# Designing a minibinder for a bacterial universal stress protein

Target, a bacterial universal stress protein: MSFQRILIAVDDDPIAAHAADVGIGLARSLQAQVALVHSIDPSPIFTPESGVEATELALRAAQEGARLMADFRAKLPAESHVLQFIPQGAPGDEIVRAAKEWEADLIVVGSHGRRGLTRTLVGSVAEAVMRKSPCPILVVRAKE

Starting binder, 85 residues: SPPEDAEIYLVWADKDQLRAFRELFAAILERARERGDLASVLRDIVAELERERAEGGRMSVRIRGIESIEDLERLVAFLDELLEE

Predicted structure:
Amino acid sequence: MSFQRILIAVDDDPIAAHAADVGIGLARSLQAQVALVHSIDPSPIFTPESGVEATELALRAAQEGARLMADFRAKLPAESHVLQFIPQGAPGDEIVRAAKEWEADLIVVGSHGRRGLTRTLVGSVAEAVMRKSPCPILVVRAKE
Amino acid sequence: SPPEDAEIYLVWADKDQLRAFRELFAAILERARERGDLASVLRDIVAELERERAEGGRMSVRIRGIESIEDLERLVAFLDELLEE
């Protein structure tokens, strides 16, 4: 009974969006349960010297993350239960944590997400996930 | 819109995970045969199969282009061969 709980990492870059579309398409074909995860980078906006500006940036990041999640949630049936995780932390670690806590049996991620590195996976979110994932992984990568 | 040259990698740590992928694509194949058509999610994948090492001691297979039922048959057969190793 594999691939009944599919965790899909979402982000606003094109390859991450394509990976999410692939994951959603699979979930619909399998009638699987879906969880979406988008990690918010906890930049130095929480330093004591940042004040009101740091608070506003944190609120905007949360609102932008929620809007992104809503966009991808809309691609799944309205009546389905779709869990949405918007943690703060390193994306690879937070994806693995969500997979373990929710007991995902498949993780779907894009390569070259936030870092936009070379055609290799070195230092990418996908590399971090592959290192620690509790389950099989589907990676979508941009060629080149 | 998906990138034109996007590649899909199936990444597994052990034979149980590999078998799960094989069963998945076998089920998709049977559905495609019944309908005479491939699911749209697969049409953007280039048909080329290579076994690669991945991070964390995992293994992977790269999928490029599944444009026909025959391509899907080749994928399932390839996964079967890997399971027999």

The site centers on an exposed strand of the target, I137 to R141, which pairs with the binder's first strand. On one side lie target F3, L106 and the helix bearing H18, V22 and L30. On the other lies the helix bearing E127, M130 and R131. All structures and outcomes here are computed predictions, not laboratory measurements.

Each trial makes replacements in the current lead, which at first is the starting binder.

## Trial 1

What happens with P3H near the binder's N terminus, plus I8M and L10Q in its first strand?

Result: The variant is predicted to bind far more weakly. In the current lead, P3 rests against target H18, while I8 and L10 pack on target L138. The variant has no reliable bound pose. A polar glutamine may suit the leucine surface poorly, but any of the replacements could be responsible.

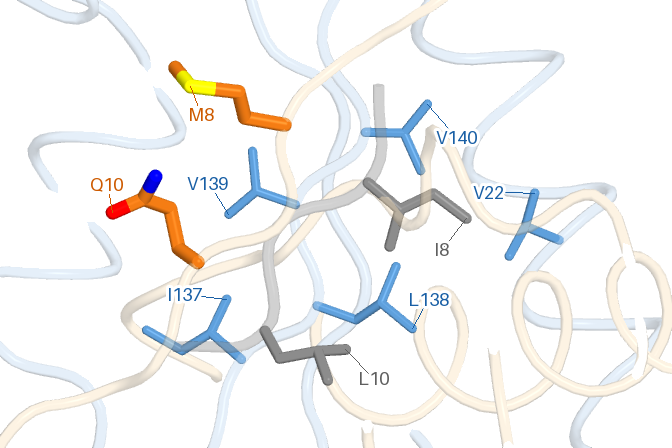
I8M and L10Q, overlaid on the earlier pose near target V22 and L138, with old side chains gray, new ones orange and target residues blue. The close-ups each come from a single predicted structure, whose polar contacts are dashed; the text goes by what most predictions agree on, which may be fewer bonds.

## Trial 2

How does the binder fare with I8N, F21V and D44S?

Result: Predicted binding is much weaker. Binder I8 covers target L138, F21 lies against target F3, L106 and P136, and D44 only grazes target H18. With the replacements, no convincing complex forms. Making one hydrophobic contact polar while shrinking another is a plausible cause.

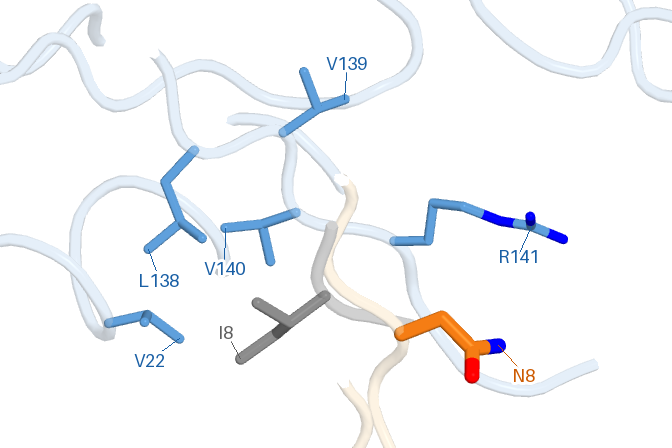
I8N beside target V22, L138 and V140.

## Trial 3

What does L24W do in the binder's first helix?

Result: This variant is expected to bind far more weakly. Binder L24 sits against target F3 and L30, and with tryptophan the pose becomes uncertain. Both side chains are hydrophobic, so the likely problem is that the large indole ring does not fit.

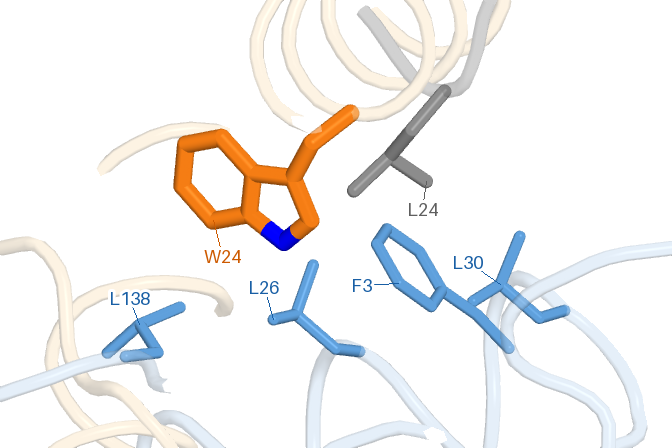
L24W, overlaid on the earlier pose, near target F3, L26 and L30.

## Trial 4

What follows from E55N in the binder's second strand?

Result: The prediction is for much weaker binding. Binder E55 packs on target E127 and M130 and forms a salt bridge with target R131, although its charge lies close to the like charge of E127. Asparagine is shorter and neutral and yields no dependable pose, so it is unclear whether packing, charge or local backbone shape matters most.

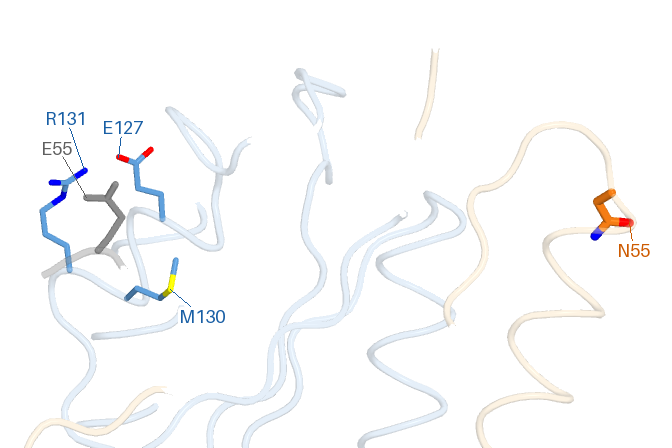
E55N, overlaid on the earlier pose, among target E127, M130 and R131.

## Trial 5

How do L10Y and F21Y together affect the binder?

Result: They are predicted to make it bind far more weakly. Binder L10 packs on target L138, and F21 on target F3, L106 and P136. The variant cannot be placed with confidence. Each tyrosine brings extra bulk and a hydroxyl to a nonpolar surface, which may leave it crowded or without a hydrogen-bond partner.

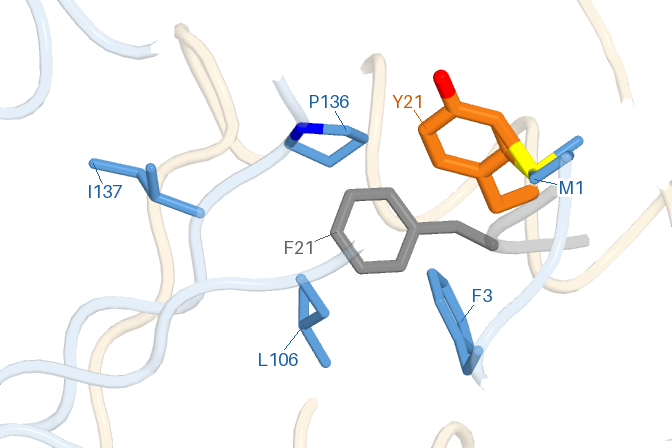
F21Y near target F3, L106 and P136.

## Trial 6

What is the effect of A20L in the binder's first helix?

Result: Modelled binding becomes much weaker. The methyl group of binder A20 packs on target F3, whereas the leucine variant finds no settled pose. The helix probably passes too close to the target here to admit a longer side chain.

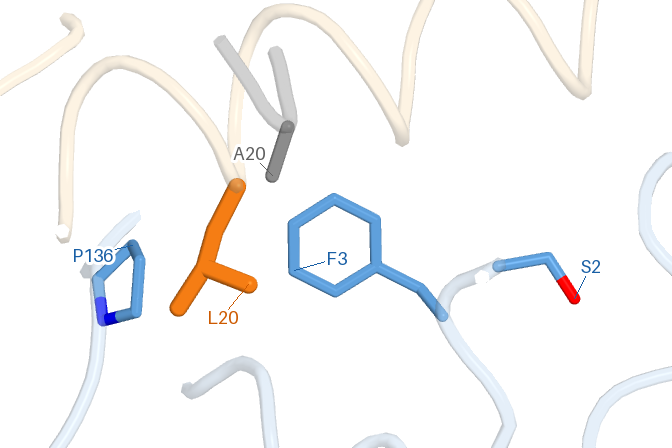
A20L next to target S2, F3 and P136.

## Trial 7

What comes of combining Y9W, F21Y and R64A?

Result: The combination is predicted to bind far more weakly. Binder Y9 pairs its backbone with target V139 and both packs on and hydrogen-bonds to target R141. Binder F21 covers the patch around target F3, and R64 lies near the like-charged target K143. Removing that repulsion might be expected to help, yet the variant has no reliable pose. F21Y recurs from trial 5, which makes it a suspect without isolating it.

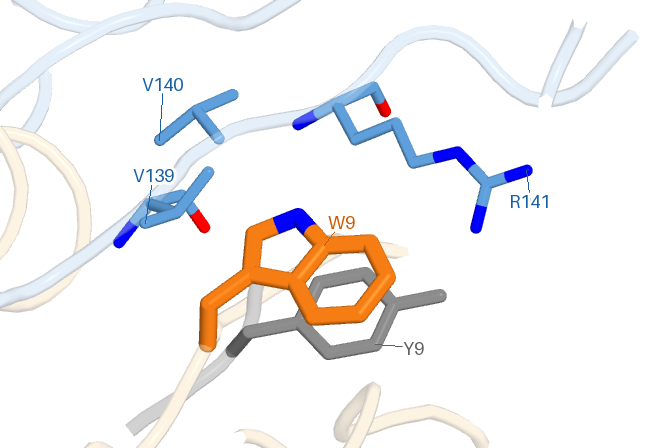
Y9W, overlaid on the earlier pose, alongside target V139 to R141.

## Trial 8

How does V11T in the first strand change the binder?

Result: It is expected to bind much more weakly. Binder V11 packs on target M130 and I137 and makes a backbone hydrogen bond with I137. Threonine has almost the same shape, yet the pose becomes doubtful. The likely cost is burying a hydroxyl where a methyl group meets nonpolar neighbors.

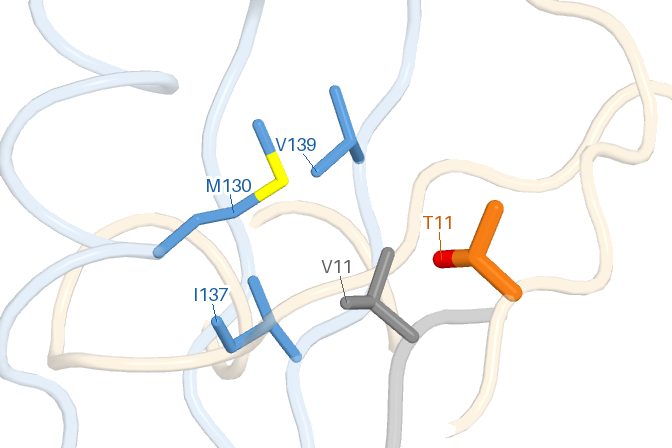
V11T, overlaid on the earlier pose, by target M130, I137 and V139.

## Trial 9

What happens with Y9F, V11A and R64P?

Result: Far weaker binding is predicted, and no trustworthy pose emerges. Phenylalanine lacks the hydroxyl that binder Y9 can offer target R141, and alanine has less surface than V11 to lay against target M130 and I137. Proline also constrains the binder loop near target K143. These effects cannot be separated here.

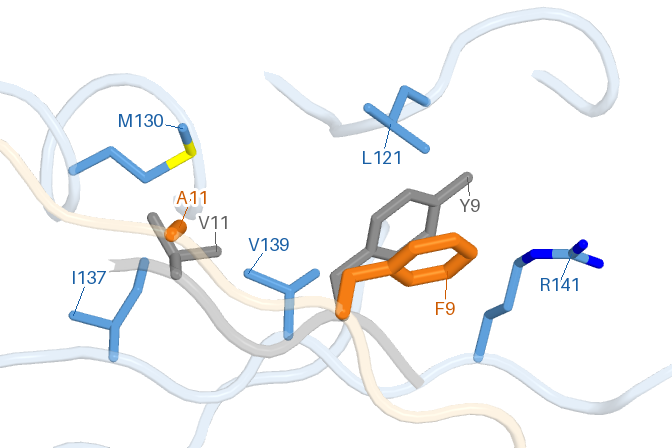
Y9F and V11A near target M130, I137, V139 and R141.

## Trial 10

How does the binder respond to P3Y, Y9W and R58L?

Result: It is predicted to bind far more weakly. In the current lead, P3 touches target H18 and Y9 touches target R141. Binder R58 hydrogen-bonds to the backbone of target M130 and S133 while packing on M130 and I137. Leucine cannot make those side-chain hydrogen bonds, which may help explain why the variant has no secure pose.

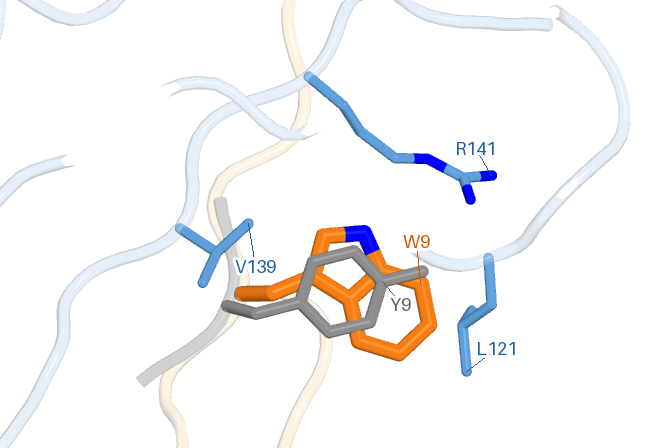
Y9W near target L121, V139 and R141.

## Trial 11

What do V11I, G56Q and R58K do together?

Result: Computed binding is much weaker. Binder V11 and R58 both pack on target M130 and I137, while G56 just brushes target M130 and R131. The variant's placement is uncertain. Isoleucine adds bulk, glutamine restricts a glycine loop, and lysine keeps arginine's charge but lacks its broad hydrogen-bonding group. Any of these could disturb this closely packed corner.

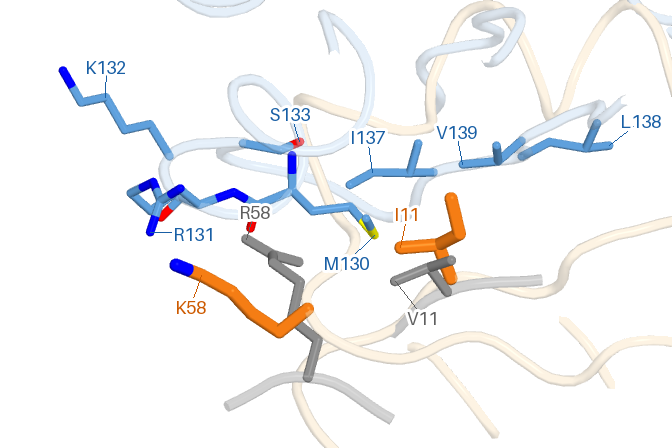
R58K and V11I, overlaid on the earlier pose, near target M130, S133 and I137.

## Trial 12

What is the outcome of A6P, V41L and E55R?

Result: The variant is expected to bind far more weakly. Binder A6 lightly touches target H18, V140 and R141, V41 packs on target V22 and G25, and E55 pairs with target R131. No reliable pose remains. Proline may distort the start of the pairing strand, and arginine at binder position 55 would face a like charge in target R131.

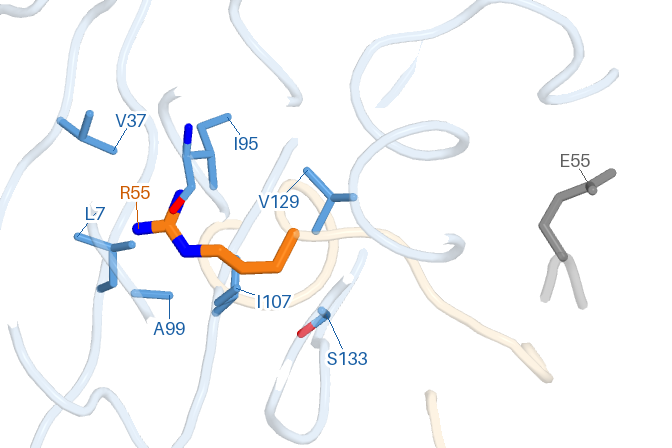
E55R, overlaid on the earlier pose, with target I107, V129 and S133 among the residues drawn.

## Trial 13

What does A39P do in the loop before the binder's second helix?

Result: The variant is predicted to bind more tightly and becomes the current lead. Neither alanine nor proline makes a lasting contact with the target, so contacts do not explain the gain. Proline may stiffen the loop and help hold the binder in shape.

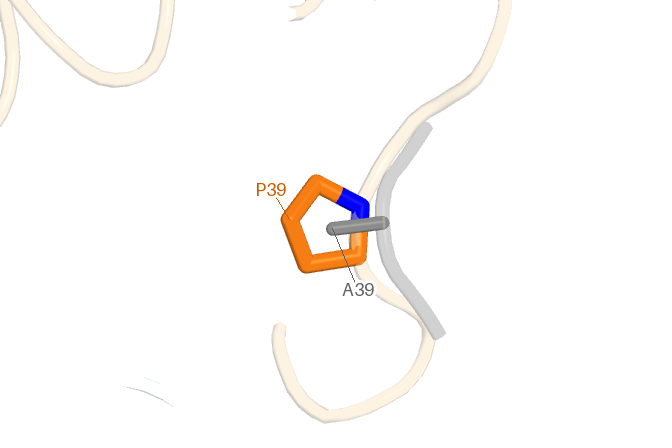
A39P, with no target residue near enough to be drawn.

## Trial 14

With P39 in place, what is the effect of D5K and V41A?

Result: Predicted binding is essentially unchanged, and the current lead stays. Binder D5 packs on target K143 and shares a backbone hydrogen bond with it, while K5 hardly reaches it. At binder position 41, valine packs on target V22, whereas alanine packs on target G25. Both positions seem fairly tolerant, unless opposing effects cancel.

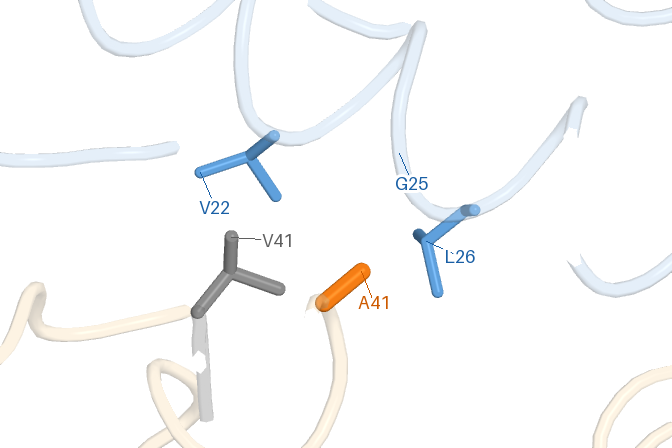
V41A facing target V22, G25 and L26.

## Trial 15

How does Q17L in the binder's first helix turn out?

Result: Much weaker binding is predicted, so the replacement is dropped. Binder Q17 packs on target C135 and P136, but the leucine variant has no dependable pose. Although these neighbors are largely nonpolar, the spot may suit a slender side chain with a polar tip better than a branched hydrophobic one.

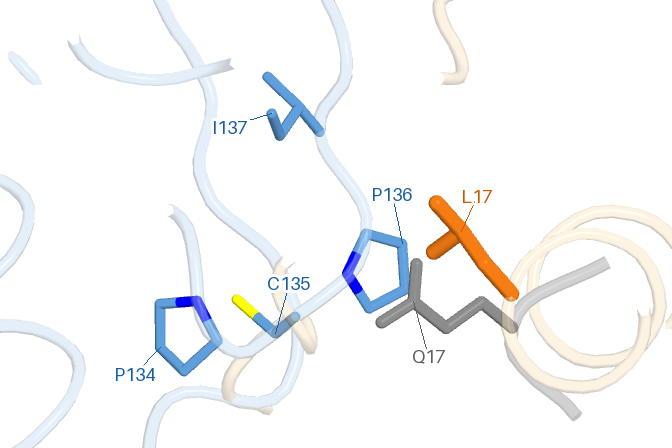
Q17L, overlaid on the earlier pose, near target P134, C135 and P136.

## Trial 16

What happens when A6Y, E55P and S60A are made together?

Result: This design is expected to bind more tightly, and all three replacements pass into the current lead. Binder A6 packs only on target H18, while Y6 spreads across target I15, H18 and V140. Binder P55 gives up the salt bridge of E55 and instead packs on target E127, M130 and R131. Binder S60 grazes target L117, and A60 has no steady contact. Elsewhere, binder V41 regains contact with target G25, and binder P3 leaves target H18.

Broader packing at positions 6 and 55 is a plausible explanation, though neither is tested alone. The salt bridge is evidently dispensable in this setting, so proline may supply a fit or rigidity that the asparagine of trial 4 lacks.

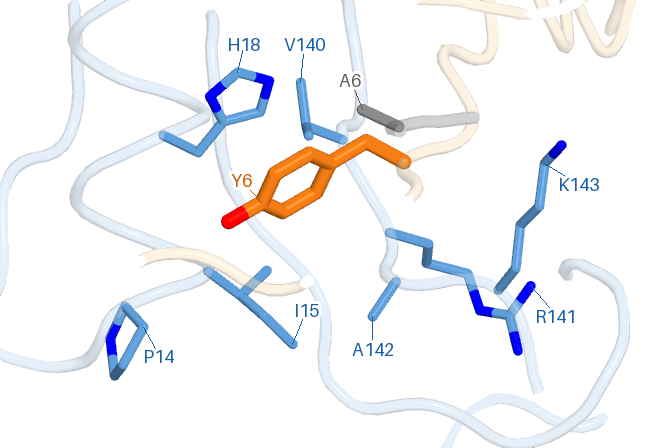
A6Y among target I15, H18 and V140.

## Trial 17

What does E23D do in the binder's first helix?

Result: Modelled binding stays about the same, and the current lead is retained. Binder E23 makes only glancing contact with target S2, and the shorter aspartate makes none that persists. The charge is preserved at the rim of the interface, where side-chain length appears to matter little.

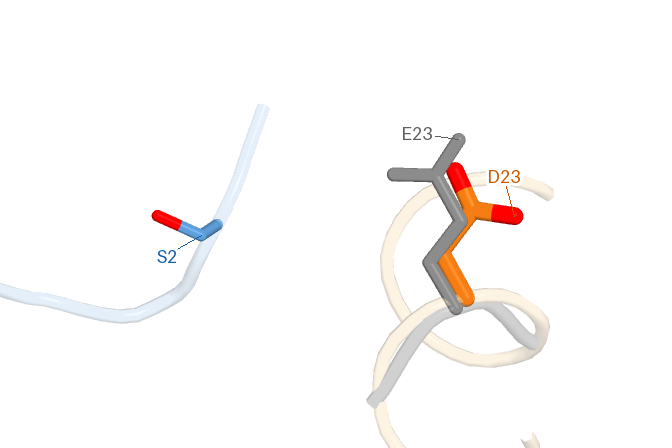
E23D near target S2.

## Trial 18

How does the binder fare with Y6M, Y9E and Q17E?

Result: It is predicted to bind more weakly, and the replacements are not kept. Binder M6 retains the contacts of Y6 with target H18 and V140 but loses I15. Binder E9 keeps the backbone pairing with target V139 and trades tyrosine's packing and hydrogen bond for a salt bridge with target R141. Meanwhile, binder E7 loses its own salt bridge with R141. Binder E17 packs on target C135 and P136 as glutamine does, and binder R31 gains a hydrogen bond to target S29.

The salt bridge has in effect moved to another residue while aromatic packing is lost, which may account for the decline.

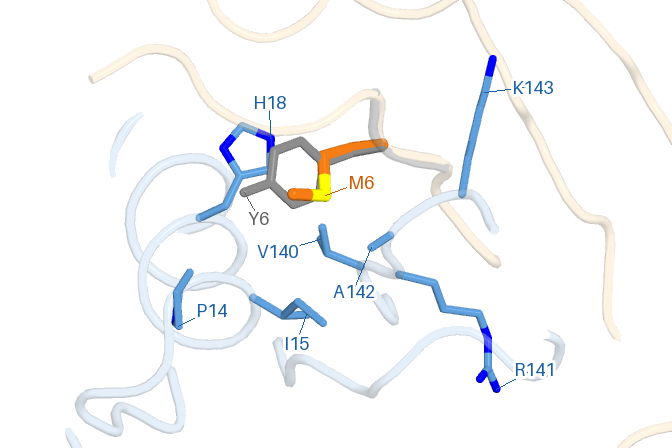
Y6M near target I15, H18 and V140.

## Trial 19

What follows from pairing E23D with L24A?

Result: Tighter binding is predicted, and this variant becomes the current lead. Binder position 23 only skims target S2 with either side chain. Binder A24 still packs on target F3 and L30, as leucine does, and binder I28 now packs on target S29 and L30.

Because E23D alone makes no appreciable difference to the same lead in trial 17, L24A is the likely source of the gain. A smaller side chain may let the helix settle closer to the target, which also fits the outcome for tryptophan in trial 3.

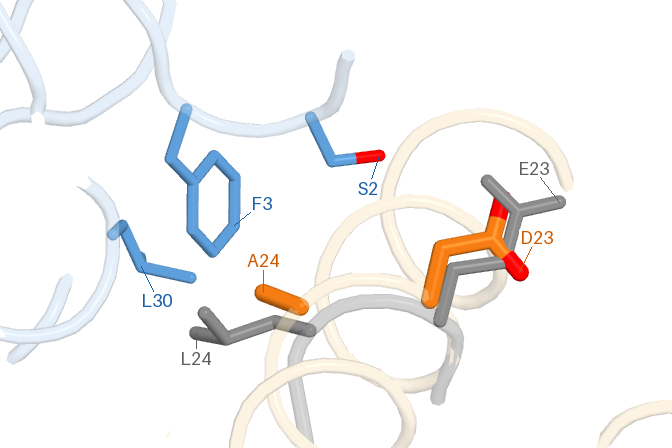
L24A and E23D near target S2, F3 and L30.

## The resulting design

The best design overall is that of trial 19: SPPEDYEIYLVWADKDQLRAFRDAFAAILERARERGDLPSVLRDIVAELERERAPGGRMAVRIRGIESIEDLERLVAFLDELLEE

It carries A6Y, E23D, L24A, A39P, E55P and S60A. It is predicted to bind far more tightly than the starting binder, and its interface is modelled with confidence. In this complex, binder Y6 hydrogen-bonds to target H18 and packs on H18, V22 and V140. Binder Y9, A54 and P55 gather around target L117, whose backbone forms a hydrogen bond with binder E52.

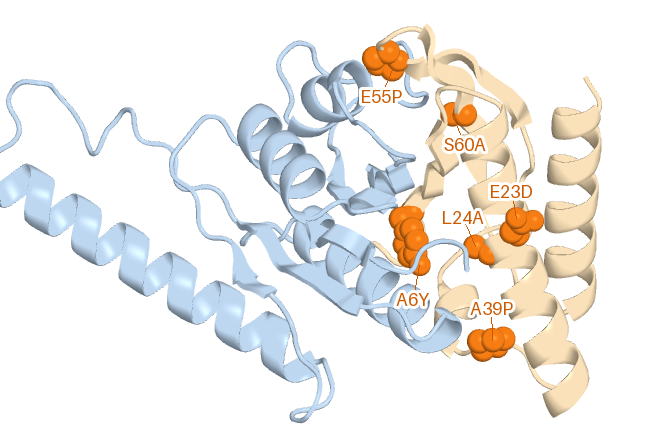
The final complex, with the target pale blue, the binder pale orange and side chains that differ from the start shown as orange spheres.

## What this target wants from a binder

The predictions favor a binder strand that pairs with the target backbone at I137, V139 and R141 and presents side chains matched to that surface. Hydrophobic I8 and L10 of the binder cover target L138, and binder V11 meets target M130 and I137, where even threonine is disfavored. The best design has tyrosines at positions 6 and 9, lying against target H18 and R141 respectively.

Along the binder's first helix, the predictions favor F21 against target F3, L106 and P136, with small alanines at positions 20 and 24. This spacing appears to let binder I28 reach target S29 and L30. Glutamine is preferred to leucine at binder position 17.

Near target M130, the favored arrangement has compact P55 packing on the target helix and R58 hydrogen-bonding to the target backbone. Away from the interface, proline at binder position 39 also improves predicted binding.

The predictions argue against extra bulk at binder positions 20 and 24, polar groups on the hydrophobic strand contacts, and trading aromatic packing for charge. The evidence is firmest for positions 11, 17, 20, 24 and 39, which are tested alone. Preferences at positions 6, 8, 9, 10, 21 and 58, and for proline at 55, rest on contacts and combined replacements and are more tentative.